# Tuning a nanobody against Arabidopsis ribosomal protein eL27y

Target, large ribosomal subunit protein eL27y from Arabidopsis thaliana: MVKFLKQNKAVILLQGRYAGKKAVIIKSFDDGTSDRRYGHCLVAGLKKYPSKVIRKDSAKKTAKKSRVKCFIKLVNYQHLMPTRYTLDVDLKEVATLDALKSKDKKVTALKEAKAKLEERFKTGKNRWFFTKLRF

Starting nanobody (VHH): QGQLVESGGGLVQPGGSLRLSCADAGDSFGFYAMAWYRQAPGKERELVARIFGERNPRYADFVKGRFTISRDNAKSTLYLQMNSLKPEDTAMYYCAREWVDEGNGFSGYWGQGTRVTVSA

Co-folded model of the target and the binder:
Amino acid sequence: MVKFLKQNKAVILLQGRYAGKKAVIIKSFDDGTSDRRYGHCLVAGLKKYPSKVIRKDSAKKTAKKSRVKCFIKLVNYQHLMPTRYTLDVDLKEVATLDALKSKDKKVTALKEAKAKLEERFKTGKNRWFFTKLRF
Amino acid sequence: QGQLVESGGGLVQPGGSLRLSCADAGDSFGFYAMAWYRQAPGKERELVARIFGERNPRYADFVKGRFTISRDNAKSTLYLQMNSLKPEDTAMYYCAREWVDEGNGFSGYWGQGTRVTVSA
């Protein structure tokens, strides 16, 4: 099961304020780190999902519906549900451990991750990831 | 796949309580959502409760605070505490291990069930 928690794997958070939200693994630390002695990963996820876009929507309406809000955090492996899906948006240069060290760096990283995720959503790819779970 | 073994069902009077347990012999228990479903005679199976991790329960509307789902990942065990039982709660209760499907719902498998009968 640990081998399924690799870069680009889509996961569901099982705990915290973002429980039930989708995220993608950016980097995994199977053996932990000095600060966290358990398996964990850096993830980027959706705090707020985009709305369904129809082909006949205006460009302005499409842009409004395509907006997301993101989070970036470190998550214990035990608090993730792996899925069979992947998301190959290049977020590793944006969502880094260094970005979590200060508020300014985190705000910048969130803004850039938001832009990349919105661009991906507008292509129509990865529709599973951009859709809320049906509880 | 794994095996789910439910227990703790039985006959109780209205207003009574039962605690259902479900042991999961499969590995990786903590990586799955777990749920209780029930099926009364002549009815379709319906969700009772679902839990993510150890702290994020969701309940069907008919539960209305009477039942509590919980899990102990260290023991690979799921629980359902059922209080203020009513005759309409009479059903076979199934434990389920679940993953997210392509429709963003839940798919999984369930055990053989444990019977709950609520009657005077």

The site combined target strand residues, including Gly20, Lys22, Met81 and Pro82, with the N-terminus, a loop carrying Leu14 and Ala19, and the C-terminal stretch from Trp128 to Phe135. In the starting binder, CDR1 lay against target Met1, CDR2 faced target Leu14 and Phe135, and CDR3 ran along the C-terminal stretch. Numbering is sequential along each chain and follows no antibody scheme.

Every structure and every effect on binding described here came from computation, not experiment. Each mutant was compared with the working design, meaning the best sequence up to that point.

## 1. R58K

Introduced into the starting design, R58K produced no net change in predicted binding. In CDR2, Arg58 had rested against target Phe135, and lysine did the same, suggesting that either long, positively charged side chain could supply this contact. Arginine stayed in the working design.

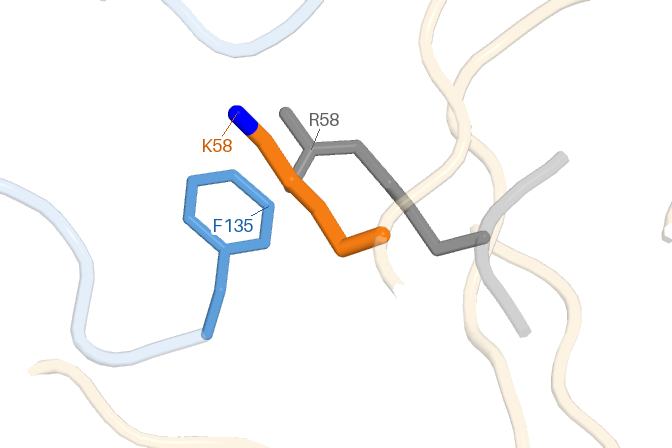
R58K beside target Phe135, with the old side chain in gray, the new one in orange and the target in blue. In every panel, a dashed line is a polar contact in that particular model; the text follows the consensus of the predictions, so the two can differ.

## 2. N56F

The predicted effect of N56F on affinity was detrimental. Asn56 in CDR2 had hydrogen-bonded to the backbone of target Leu14, whereas phenylalanine lay against target Ala19 and Gly20. Binder Phe52 and Phe106 both lost contact with target Phe135, although binder Arg50 gained it. The ring may have disturbed the surrounding packing, and it was not kept.

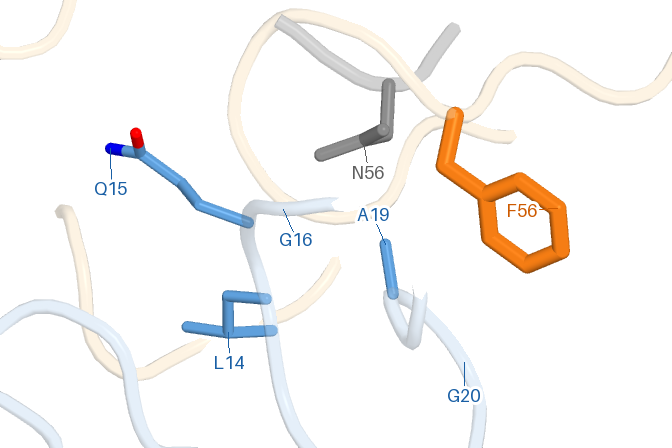
N56F with target Leu14, Gln15, Gly16, Ala19 and Gly20.

## 3. Y32V

Y32V was probably a loss for modelled binding. Tyr32 in CDR1 had leaned on target Met1, while the shorter valine only grazed target Met81. Valine perhaps lacked the reach to cover the methionine at the N-terminus, though contacts also shifted in all three binder loops. Tyrosine was retained.

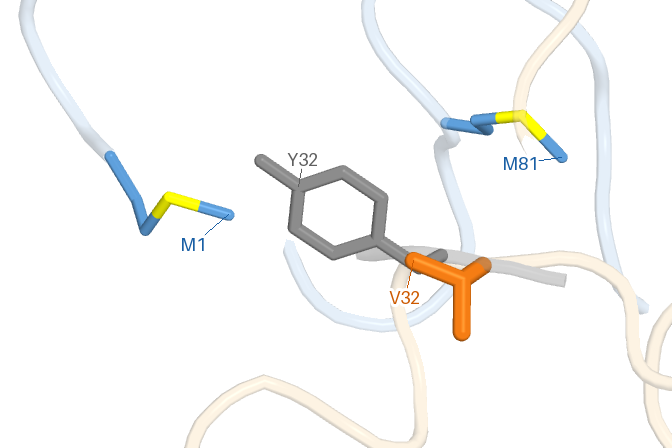
Y32V with target Met1 and Met81.

## 4. D101T

The D101T mutant was expected to bind about as well as the working design. This CDR3 position hydrogen-bonded to target Trp128 through its backbone, before and after the change. A main-chain bond can survive a side-chain swap, which likely explains the tolerance. The mutation was not carried forward.

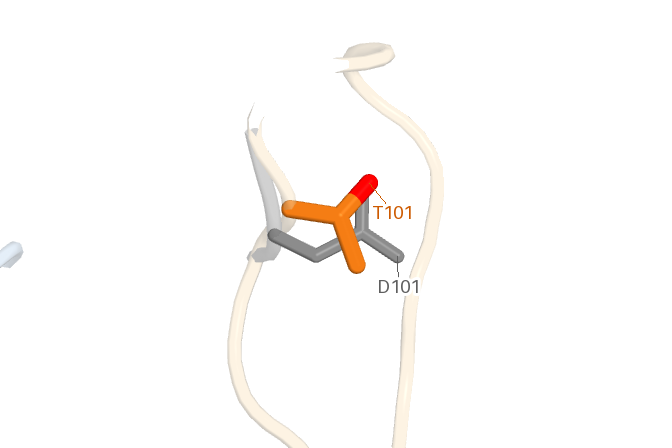
D101T, with no target residue near enough to be drawn.

## 5. F52L

Introduced into the working design, F52L produced a large gain in predicted binding. Phe52 in CDR2 had touched target Leu14, Gly20, Met81 and Phe135, of which leucine kept Leu14 and Phe135. Meanwhile, binder Arg50 settled against target Phe135, and binder Phe106 reached target Leu133.

A smaller, more flexible hydrophobic side chain may have let its neighbours seat better on this nonpolar patch, even though it touched less of the target itself. F52L entered the working design.

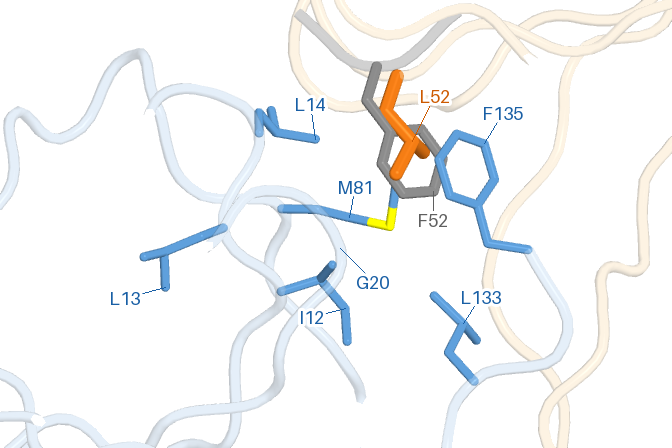
F52L among target Leu14, Gly20, Met81, Leu133 and Phe135.

## 6. G30E

No effect on affinity was expected from G30E. Gly30 in CDR1 had only brushed target Leu14, and glutamate found no lasting partner, presumably leaving its charge in solvent. Binder Phe31 lost its contact with target Met1 at no evident cost. Glycine remained.

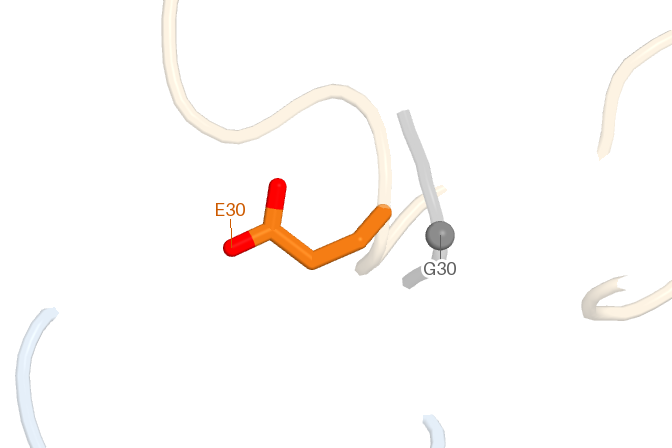
G30E, with no target residue close enough to show.

## 7. R50F

R50F was a large loss for predicted binding. Arg50 in CDR2 had lain against target Phe135, but the mutant could not be placed reliably on the target, so no new contacts can explain the result. Arginine's flexibility or its charge, which can interact favorably with an aromatic ring, may have mattered. Arginine was kept.

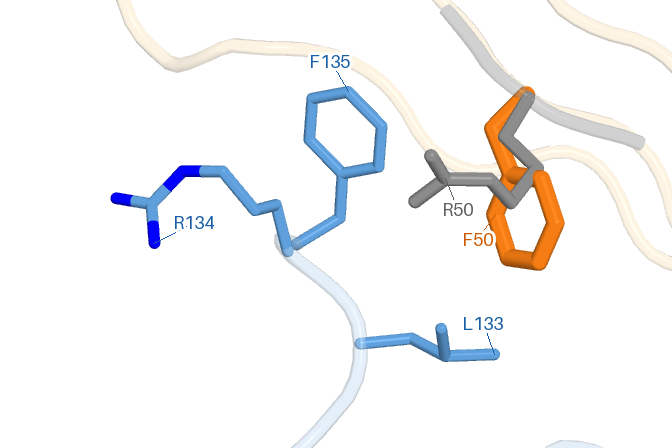
R50F near target Leu133, Arg134 and Phe135, with the previous binder superimposed on the mutant's pose.

## 8. R58K

The R58K mutant, now made alongside Leu52, was predicted to bind much as the working design did. Lysine preserved the packing against target Phe135 and added a hydrogen bond to that residue's backbone. The backbone of binder Gly103 gained a bond to target Arg134, while that of binder Glu102 lost one to target Tyr85. These changes may have offset each other, and Arg58 again stayed.

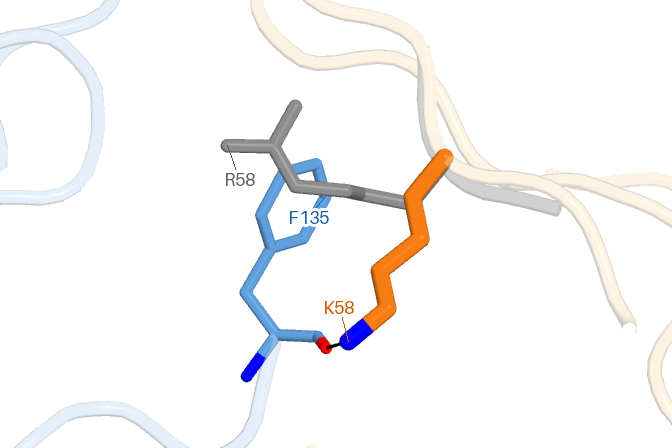
R58K next to target Phe135.

## 9. N56L

Placed in the working design, N56L produced a gain in computed binding. Binder position 56 gave up its hydrogen bond to the backbone of target Leu14 and instead nestled against target Leu14, Ala19 and Phe135. All are nonpolar, so covering them with an aliphatic side chain was plausibly worth more than the polar bond. N56L joined F52L in the working design.

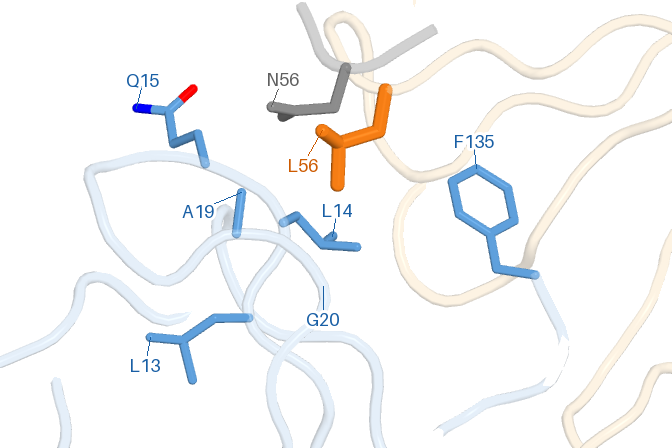
N56L with target Leu14, Ala19, Gly20 and Phe135.

## 10. S28G/D101T

The expected effect of S28G/D101T on affinity was negligible. Ser28 in CDR1 had no stable target contact at this stage, and glycine merely skimmed target Met1. Binder Thr101 maintained the main-chain bond to target Trp128. Neither original side chain seemed to contribute much, and the pair was set aside.

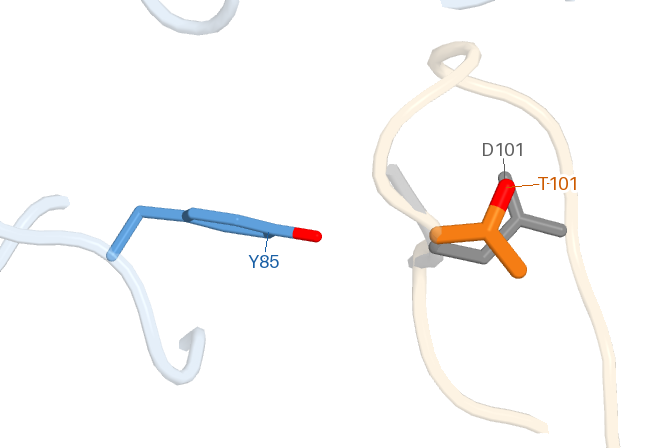
The D101T mutation of this pair, with target Tyr85.

## 11. N104D

N104D was a large loss for modelled binding. Asn104 in CDR3 had hydrogen-bonded to target Lys22 and to both the side chain and backbone of target Trp128. It had also fitted against target Trp128, Thr131, Lys132 and Leu133, and paired backbones with target Arg134.

Aspartate formed a salt bridge with target Lys22 and still bonded to Trp128 and Arg134, but it lost the bond to the Trp128 backbone and all packing except on Leu133. An amide can donate a hydrogen bond to a backbone carbonyl, whereas a carboxylate cannot and is costly to bury. The salt bridge apparently did not compensate, and asparagine stayed.

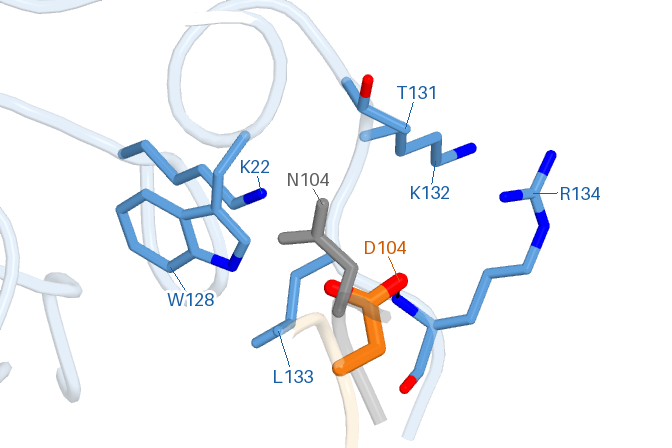
N104D among target Lys22, Trp128 and Thr131 through Arg134.

## 12. F31R

The F31R mutant was predicted to bind less avidly than the working design. Phe31 in CDR1 had covered target Leu5 and Pro82, while arginine lay against target Gln78 instead. Binder Glu102 gained a salt bridge with target Arg84, but some CDR2 contacts disappeared, including that of Arg50 with target Phe135. Removing the ring from a hydrophobic patch was a likely cause of the decline, and phenylalanine was retained.

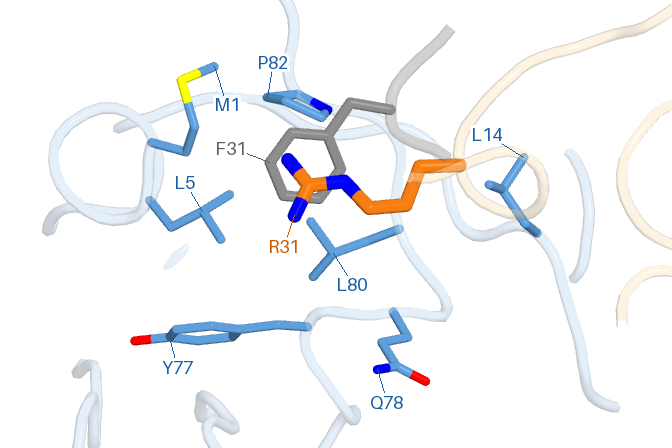
F31R with target Met1, Leu5, Tyr77, Gln78 and Pro82.

## 13. P57T/R58K

Introduced together, P57T/R58K produced a gain in predicted binding. Binder position 57 made only glancing contact with target Phe135, as either proline or threonine. Binder Lys58 kept arginine's packing on that residue and added a hydrogen bond to its backbone, while binder Leu56 lost contact with target Leu14.

R58K alone had been neutral in earlier backgrounds, even when it made this bond, and P57T was not tested alone, so neither can take the credit. Removing proline may have freed the backbone to position lysine better. Both mutations entered the working design.

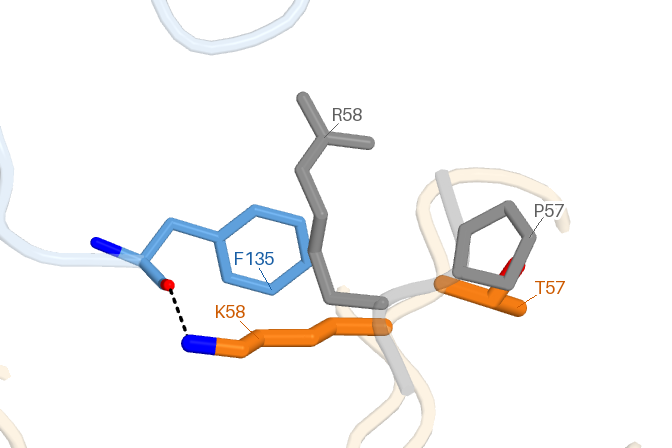
P57T/R58K beside target Phe135.

## 14. L56F

The computed effect of L56F on affinity was detrimental. Binder Leu56 had touched target Ala19 and Phe135, and phenylalanine kept both while extending to target Gly20. As with N56F, an aromatic ring reached this glycine and the design fared worse, suggesting too little room for a rigid, bulky group. Leucine stayed.

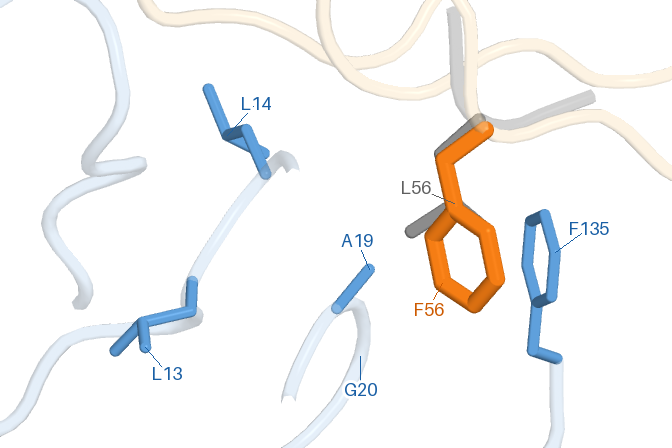
L56F with target Leu14, Ala19, Gly20 and Phe135.

## 15. L56W

L56W was a large loss for predicted binding. Tryptophan added target Leu14 and Gly20 to leucine's contacts with Ala19 and Phe135, and binder Ala33 and Val100 newly touched target Met81. The added contacts do not explain the loss by themselves. However, the decline from leucine to phenylalanine to tryptophan followed side-chain size, consistent with crowding. The mutation was rejected.

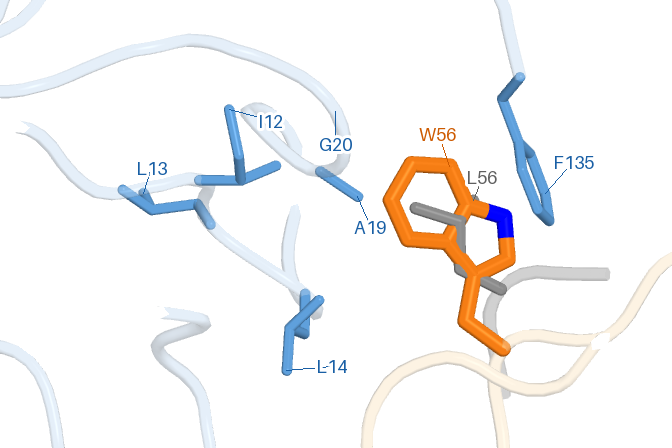
L56W with target Ile12, Leu13, Leu14, Ala19, Gly20 and Phe135.

## 16. E102P

The E102P mutant was expected to bind about as avidly as the working design. Glu102 in CDR3 had used its backbone to hydrogen-bond to target Tyr85, whereas proline only lightly touched target Arg84, Tyr85 and Trp128. New packing elsewhere, including binder Val100 against target Thr83, may have balanced the missing bond. Glutamate was kept.

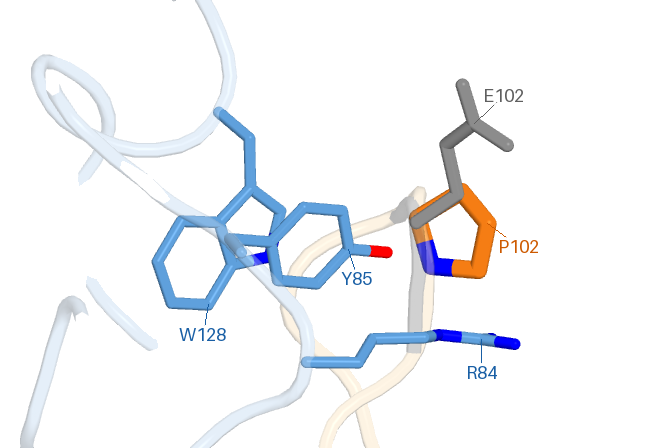
E102P near target Arg84, Tyr85 and Trp128.

## The final design and what the target wants

The best design carried F52L/N56L/P57T/R58K, all in the CDR2 region. It was predicted to bind far better than the start, and its interface was modelled with confidence.

Final sequence: QGQLVESGGGLVQPGGSLRLSCADAGDSFGFYAMAWYRQAPGKERELVARILGERLTKYADFVKGRFTISRDNAKSTLYLQMNSLKPEDTAMYYCAREWVDEGNGFSGYWGQGTRVTVSA

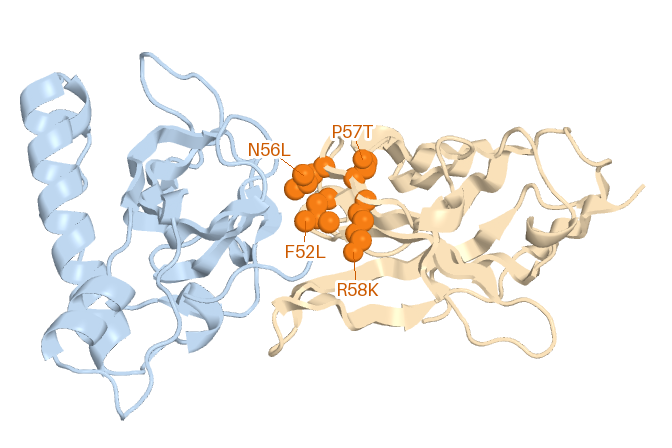
The final complex, with the target in pale blue, the binder in pale orange and the side chains that differ from the start as orange spheres.

The predictions favored medium-sized aliphatic side chains on the nonpolar surface formed by target Leu14, Ala19, Met81 and Phe135. Leucine was the best residue tried at both binder positions 52 and 56. Around target Phe135, they also favored keeping binder Arg50 and pairing Thr57 with Lys58.

Elsewhere, the models favored a neutral amide at binder position 104 to bond with target Lys22 and Trp128, phenylalanine at 31 to cover target Leu5 and Pro82, and probably tyrosine at 32. Binder Val100 and Phe106 supplied hydrophobic packing on the target's C-terminal stretch, although neither was varied. Binder positions 28, 30, 101 and 102 tolerated the substitutions tried, without benefit.

The predictions argued against aromatic residues at binder position 56, phenylalanine at 50 or 52, arginine at 31 and aspartate at 104. On this surface, a side chain of suitable size and polarity appeared to matter more than extra contacts or a new salt bridge.